The target is a DUF3820 family protein from Bacteroidota, or possibly one domain of it.

Target sequence: MNKEILIEIVQTKMPFGKYKGVTIADIPVHYLEWFKSKGFPQGKLGILLSTTLEIKSNGLEEIIYNLKKLYGNKD

Starting nanobody, numbered sequentially rather than by an antibody scheme: QVQLVESGGGLVQAGGSLRLSCAASGYTGGINKMGWFRQAPGKEREGVAAMYVRFGFTLYADSVKGRFTISRDKGKNTVYLQMDSLKPEDTATYYCAAEERLSRTDSIIHWGQGTQVTVSS

This is the structural model for those sequences.
């Protein structure tokens, strides 16, 4: 897992669907599980979604908290 | 039974360097996080550096940023702490710690026996 992917999950917004406009890292685990069951999108977006699910499924949400502090959008 | 074996401690002059290592064995679950804590006499144990091994994400105490670097061997649960520009204030017993994931919400923290680092003026 490279550092760039981790930074991007707190800087990238979902481009479509129920959570359009929501930062990838904030998408609920149940939606990410549903997405996995249907197959994640190809390319970067799929990597971001699957990485976020992996963090949340392992109880490692503190990684997201720290990434937001270090690299989150300036708002 | 999870076991953590530290090595690399010793006596060094201020401004010098040491490299600690910690090898984990005996785990049956996944190791999510490995890191280093330290405790000086009369002080509380404090976190120094941690790595979320699956993600390569690292955190450092403010007091050691820019001087200490945590790293790992690929394919092994062995982590290293490179300690540069050492100060007398860094003198402590350094403990390796590993978080073994038991379930989504449950984990257990394993501790090594500690290795002494002494930095002389």
């Amino acid at each position: 897992m490279n550092k760039e992917i981790l930074i991007e999950i707190v800087q990238t917004k979902m481009p479509f669907g129920k959570y359009k406009g929501v930062t990838i890292a904030d998408i609920p685990v149940h939606y990410l599980e549903w997405f996995k069951s249907k197959g994640f999108p190809q390319g970067k977006l799929g990597i971001l979604l699957s990485t976020t699910l992996e963090i949340k499924s392992n109880g490692l949400e503190e990684i997201i908290y720290n990434l937001k502090k270090l690299y989150g959008n300036k708002d | 039974q999870v076991q953590l074996v530290e090595s690399g401690g010793g006596l060094v002059q201020a401004g010098g360097s040491l490299r600690l290592s910690c090898a984990a064995s005996g785990y049956t679950g996944g190791i999510n996080k490995m890191g280093w804590f330290r405790q000086a006499p009369g002080k509380e144990r404090e976190g120094v550096a941690a790595m979320y091994v699956r993600f390569g994400f690292t955190l450092y105490a403010d007091s050691v940023k820019g001087r200490f670097t945590i790293s790992r061997d690929k394919g092994k649960n062995t982590v290293y702490l490179q300690m540069d520009s050492l100060k007398p204030e860094d003198t402590a017993t350094y403990y390796c710690a590993a978080e073994e994931r038991l379930s989504r919400t449950d984990s257990i923290i394993h501790w090594g026996q500690g290795t002494q680092v002494t930095v002389s003026s």

All structures and binding effects here are model predictions, and experiments might show something different.

## Step 1: Arg101

Mutating the binder's Arg101 to His, in CDR3, is predicted to weaken binding. Neither this variant nor the starting design docks convincingly, so contacts cannot explain the difference.

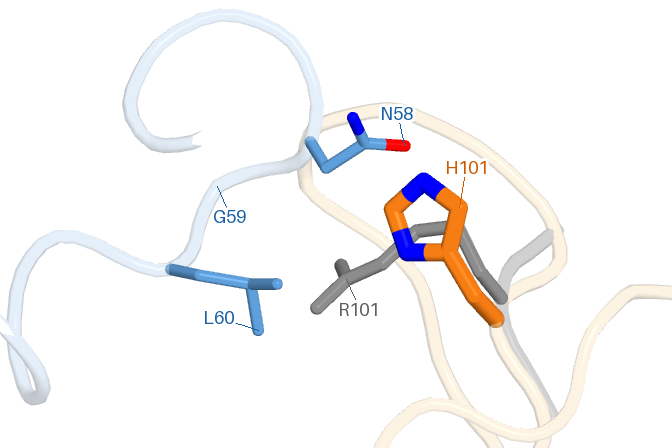
Arg101 to His near target Asn58, Gly59 and Leu60, with the old side chain gray, the new one orange and target residues blue. Dashes in these pictures mark polar contacts in a single prediction; the discussion ignores those that don't recur across predictions.

## Step 2: Arg104

Arg104 to Thr, also in CDR3, is predicted to destabilize the complex. A long cation becomes short and neutral, but the binding mode remains uncertain.

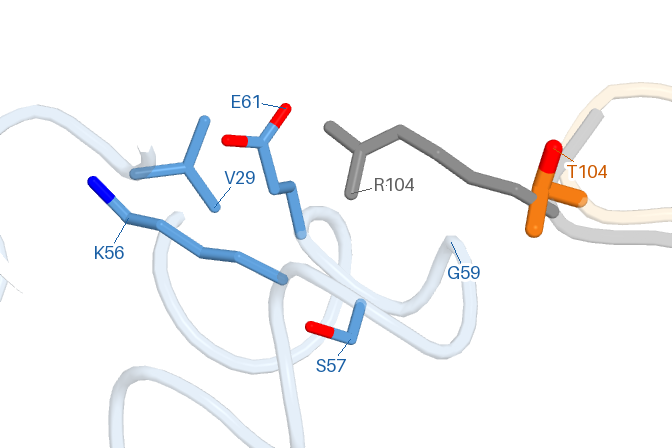
Arg104 to Thr near target Lys56, Ser57 and Glu61.

## Step 3: Tyr52 and Glu99

Tyr52 to Thr in CDR2 and Glu99 to Arg in CDR3 are together predicted to weaken binding. Without a reliable placement, neither the lost ring nor the reversed charge can be blamed.

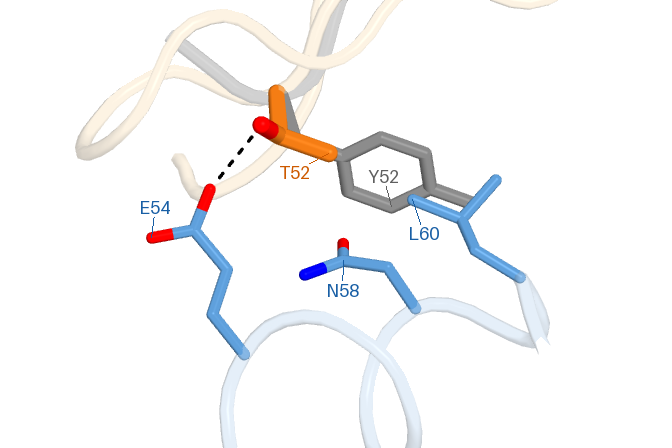
Tyr52 to Thr near target Glu54, Asn58 and Leu60, with the old binder laid onto the new pose.

## Step 4: Arg101

Arg101 to Leu is predicted to destabilize the complex. The hydrophobic replacement brings no well-defined interface to interpret.

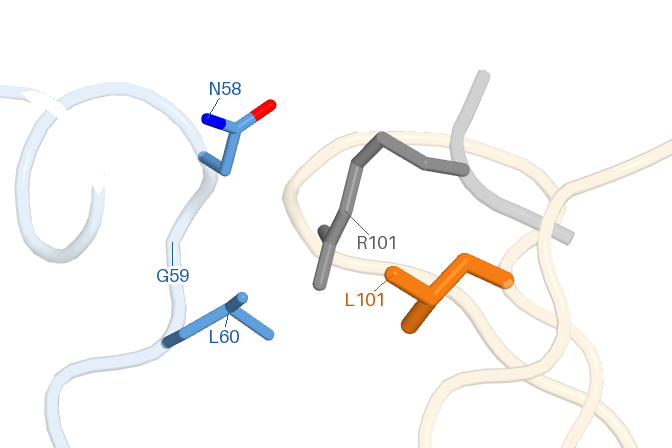
Arg101 to Leu near target Asn58, Gly59 and Leu60.

## Step 5: Phe57 and Arg101

Combining Phe57 to Ile in CDR2 with Arg101 to Tyr is predicted to weaken binding. Docking is still unresolved, and the starting design remains the running best.

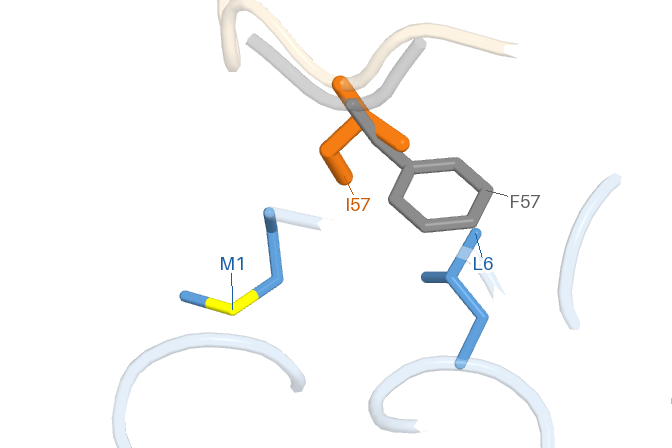
Phe57 to Ile near target Met1 and Leu6, with the old binder laid onto the new pose.

## Step 6: Phe55 and Gly56

Phe55 to Trp and Gly56 to Glu, both in CDR2, are predicted to stabilize the complex, and both carry forward. A defined interface appears, with Trp55 against the target's helical residues Leu6, Thr51, Glu54, Ile55, Leu60 and Ile63. A broad indole suits this mostly hydrophobic patch. Glu56 makes no lasting contact, but it could affect the loop's shape, so tryptophan cannot take sole credit.

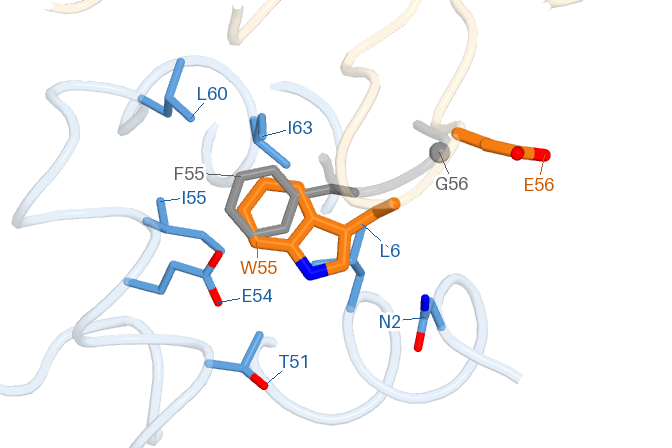
Phe55 to Trp and Gly56 to Glu near target Leu6, Ile55, Leu60 and Ile63.

## Step 7: Asn32 and Tyr52

The pairing of Asn32 to Tyr in CDR1 with Tyr52 to Phe is predicted to strengthen binding and joins the running best. Tyr32 touches target Leu60, as asparagine did. Phe52 stays against target Glu62 and Ile63 but gives up the hydrogen bond to Glu62 and the contact with Leu60. Binder Arg101 also loses its packing against target Asn58. These losses do not explain the gain, though the larger ring at 32 may cover Leu60 better.

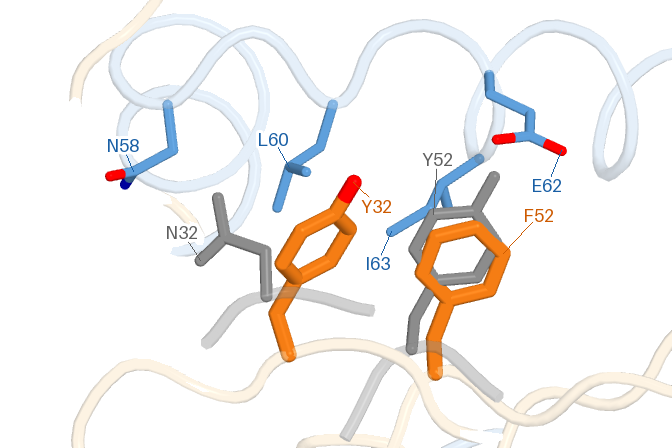
Tyr52 to Phe and Asn32 to Tyr near target Asn58, Leu60, Glu62 and Ile63.

## Step 8: Arg101

Arg101 to His, on this background, is predicted to stabilize the complex and is kept. Histidine preserves the hydrogen bond to the backbone of target Asn58 and adds contact with Leu60, while binder Tyr32 now hydrogen-bonds to Asn58 and rests against it. The compact ring may let both residues settle. The same mutation was unfavorable in step 1, so its value apparently depends on the surrounding interface.

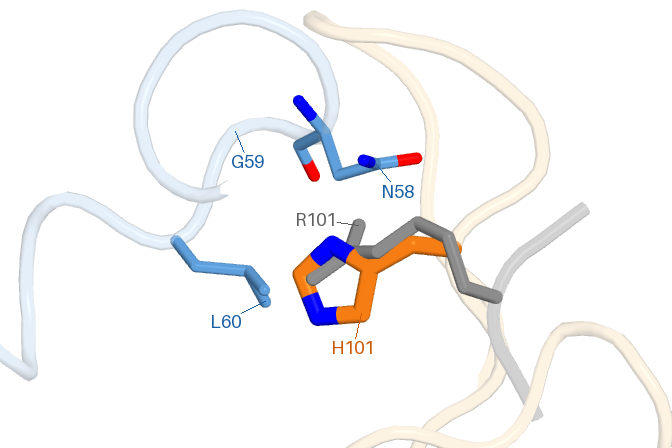
Arg101 to His beside target Asn58, Gly59 and Leu60.

## Step 9: Phe57 and Glu99

Phe57 to Ile with Glu99 to Asp is predicted to weaken binding sharply. Phe57 lay across target Lys3, Leu6, Asn66, Leu67 and Leu70, and Glu99 sat close to the like-charged target Glu62. The variant no longer docks reliably. Isoleucine may be unable to fill the ring's place, and aspartate keeps the negative charge, but their effects cannot be separated.

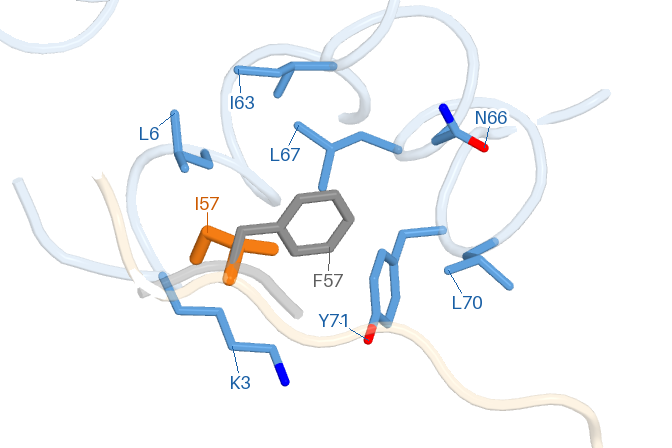
Phe57 to Ile near target Lys3, Leu6, Leu67 and Leu70.

## Step 10: Arg54

Arg54 to Lys, in CDR2, is predicted to strengthen binding and enters the running best. Lysine retains the packing and salt bridge with the target's Glu54 and also reaches its Met1. The slimmer cation may fit more easily while still pairing with the acid.

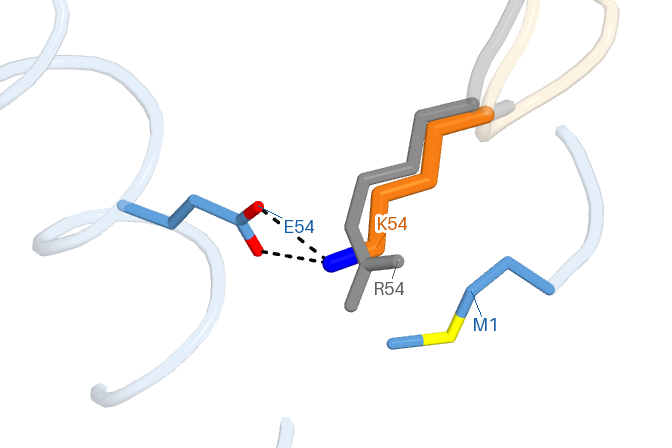
Arg54 to Lys beside target Met1 and Glu54.

## Step 11: Phe57

Phe57 to Trp is predicted to destabilize the complex severely. Phenylalanine nestled among target Lys3, Leu6, Ile63, Asn66, Leu67 and Leu70; with tryptophan, the docking becomes uncertain. This site seems to select for shape, and the indole is probably too bulky.

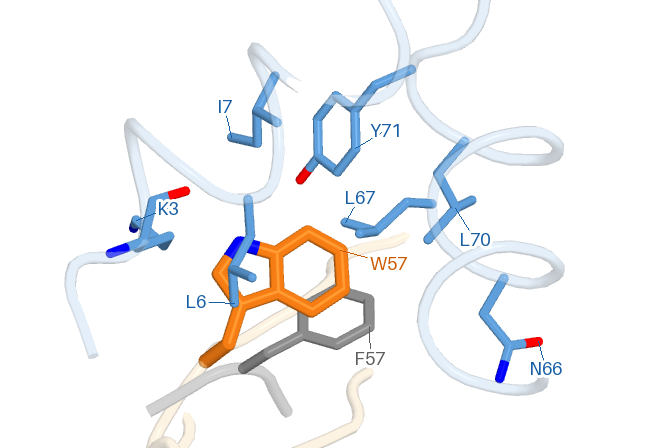
Phe57 to Trp near target Leu6, Asn66, Leu67 and Leu70.

## Step 12: Lys54

Lys54 to Val is predicted to weaken binding greatly. Valine cannot form the salt bridge to target Glu54, and no dependable placement survives. Since arginine and lysine both support the interface, reach and positive charge likely matter here.

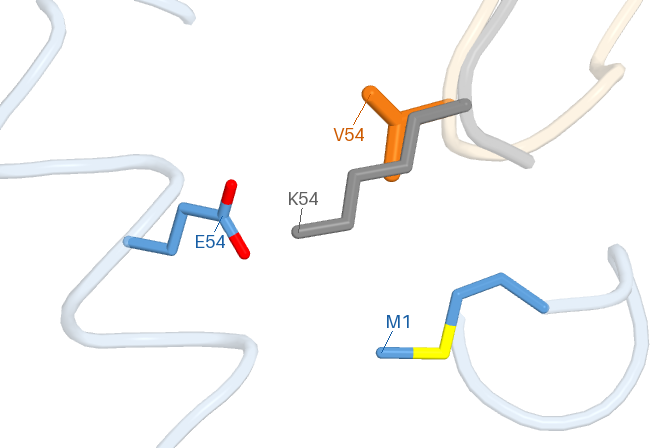
Lys54 to Val near target Met1 and Glu54, with the variant laid onto the earlier pose.

## Step 13: Tyr32 and Lys33

Together, Tyr32 to Val and Lys33 to Glu in CDR1 are predicted to destabilize the complex markedly. Tyr32 hydrogen-bonded to target Glu54 and Asn58, and Lys33 formed a salt bridge with target Glu62. Valine cannot make those bonds and glutamate would repel Glu62, so either might account for the loss of a clear binding mode.

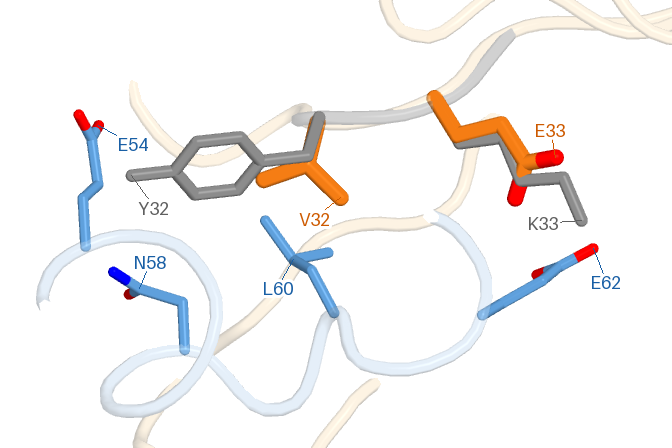
Tyr32 to Val and Lys33 to Glu near target Glu54, Asn58, Leu60 and Glu62, with the variant laid onto the earlier pose.

## Step 14: Tyr32 and Leu59

Tyr32 to Phe, alongside Leu59 to Asp in CDR2, is predicted to weaken binding substantially. Phenylalanine lacks the hydroxyl for bonding to target Glu54 and Asn58, while aspartate puts a charge where leucine leaned on target Asn66. The variant cannot be placed with confidence, and either mutation could be responsible.

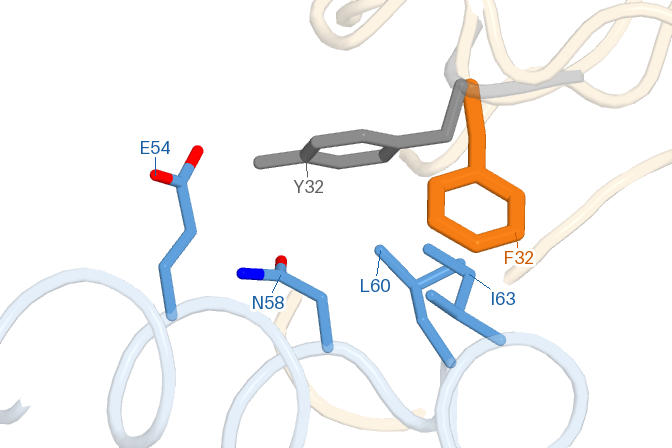
Tyr32 to Phe near target Glu54, Asn58 and Leu60, with the variant laid onto the earlier pose.

## Step 15: Phe52 and Arg104

With Phe52 to His and Arg104 to Thr, the complex is predicted to be strongly destabilized. Phe52 covered target Glu62 and Ile63, while Arg104 lay along target Lys56 and Ser57 and formed a salt bridge with Glu61. The docking is now ill-defined, perhaps from the more polar ring, the missing charge or both.

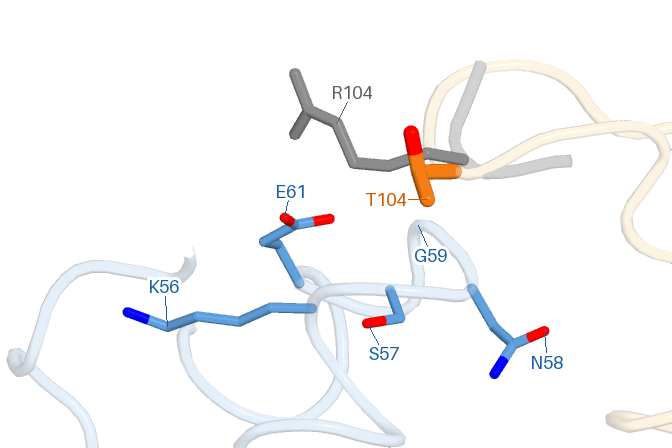
Arg104 to Thr near target Lys56, Ser57 and Glu61, with the variant laid onto the earlier pose.

## Step 16: Met34 and Ile109

Met34 to Arg in CDR1 and Ile109 to Thr in CDR3 are predicted to stabilize the complex, and both are retained. Neither position touches the target consistently, before or after, so their contacts do not explain the gain.

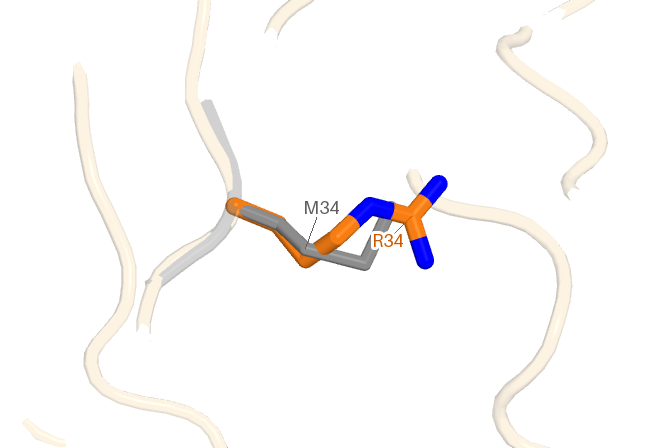
Met34 to Arg, with no target residue close enough to draw.

## Step 17: Phe57 and His101

Phe57 to Tyr plus His101 to Asn is predicted to weaken binding considerably. Tyr57 keeps target Leu6, Ile63 and Leu67 but loses Lys3, Asn66 and Leu70. Asn101 still bonds to the backbone of target Asn58 but leaves Leu60. Binder Tyr32 also parts from target Glu54, and Glu99 is no longer near target Glu62. Packing seems to loosen broadly, outweighing any relief of repulsion, though neither mutation is isolated.

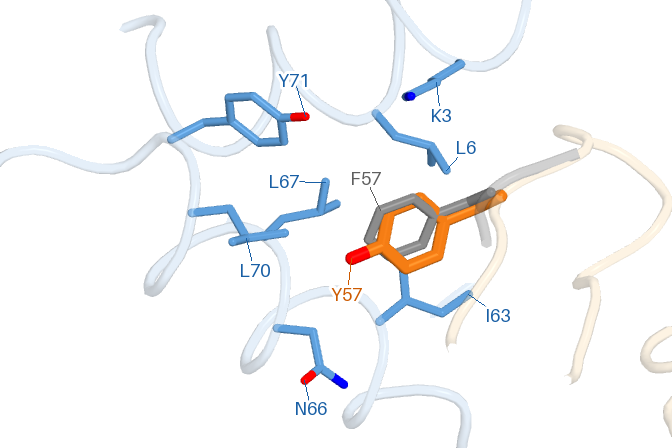
Phe57 to Tyr near target Leu6, Ile63, Leu67 and Leu70.

## Step 18: Tyr32

Tyr32 to Thr is predicted to destabilize the complex greatly. Threonine still touches target Leu60 but loses the hydrogen bonds and packing with Glu54 and Asn58, presumably because its hydroxyl cannot reach. Binder Phe57 also slips from target Lys3 and Leu70, and His101 from Leu60, suggesting that Tyr32 steadies the wider interface.

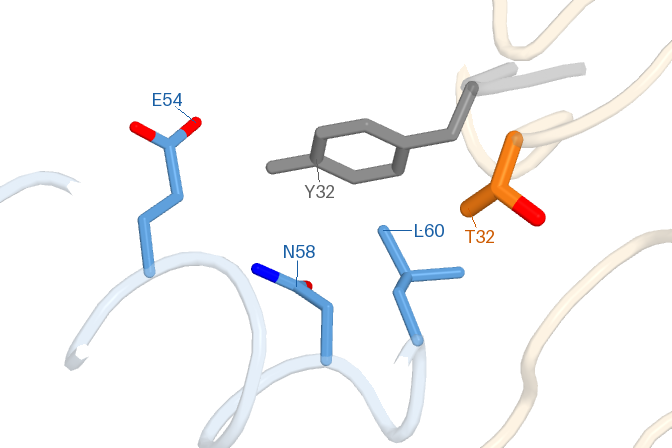
Tyr32 to Thr beside target Glu54, Asn58 and Leu60.

## Step 19: Phe52

Phe52 to Asn is predicted to weaken binding by a wide margin. The ring that lay over target Glu62 and Ile63 is gone, and the binder's position becomes uncertain. A small polar amide is probably a poor cover for isoleucine.

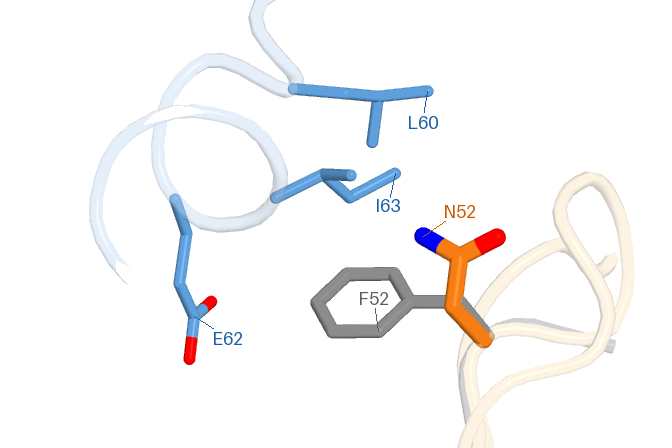
Phe52 to Asn near target Leu60, Glu62 and Ile63, with the variant laid onto the earlier pose.

## What the target wants

The overall best is the design from step 16, which has a confidently modelled interface and is predicted to bind far more strongly than the start. It carries Tyr32, Arg34, Phe52, Lys54, Trp55, Glu56, His101 and Thr109.

Final sequence: QVQLVESGGGLVQAGGSLRLSCAASGYTGGIYKRGWFRQAPGKEREGVAAMFVKWEFTLYADSVKGRFTISRDKGKNTVYLQMDSLKPEDTATYYCAAEEHLSRTDSITHWGQGTQVTVSS

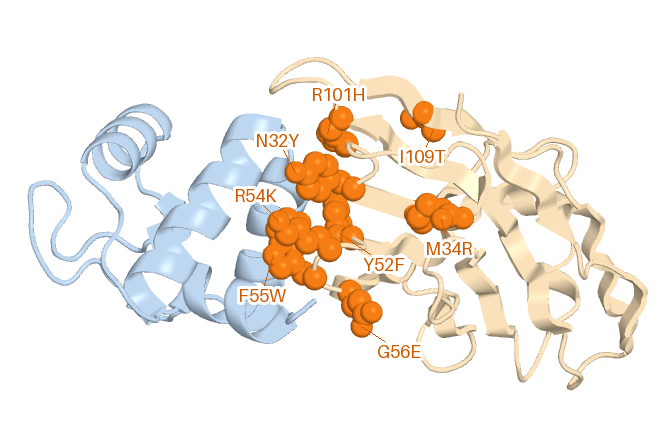
The final complex, with the target pale blue, the binder pale orange and side chains that differ from the start as orange spheres.

The predictions favor CDR2 aromatics over the target's hydrophobic helical surface. Binder Trp55 covers target Leu6, Ile55, Leu60 and Ile63 and makes a backbone hydrogen bond with Lys3. Phe57 extends the packing to target Leu67 and Leu70, and Phe52 covers Ile63.

Around this core, they favor polar groups with enough reach: Tyr32 bonding to target Glu54 and Asn58, and His101 bonding to the Asn58 backbone while touching Leu60. Binder Lys54 and Lys33 pair with target Glu54 and Glu62, respectively. Arg104 makes a backbone hydrogen bond with target Ser57, though its salt bridge to Glu61 is absent from the final model.

The clearest things to avoid, each predicted to be costly alone, are a bulkier ring at binder position 57, a short side chain at 32, a small polar one at 52 and a short, uncharged one at 54. Evidence for keeping Lys33, Leu59 and Arg104 in this interface comes only from paired mutations, and the possible repulsion between binder Glu99 and target Glu62 remains unresolved.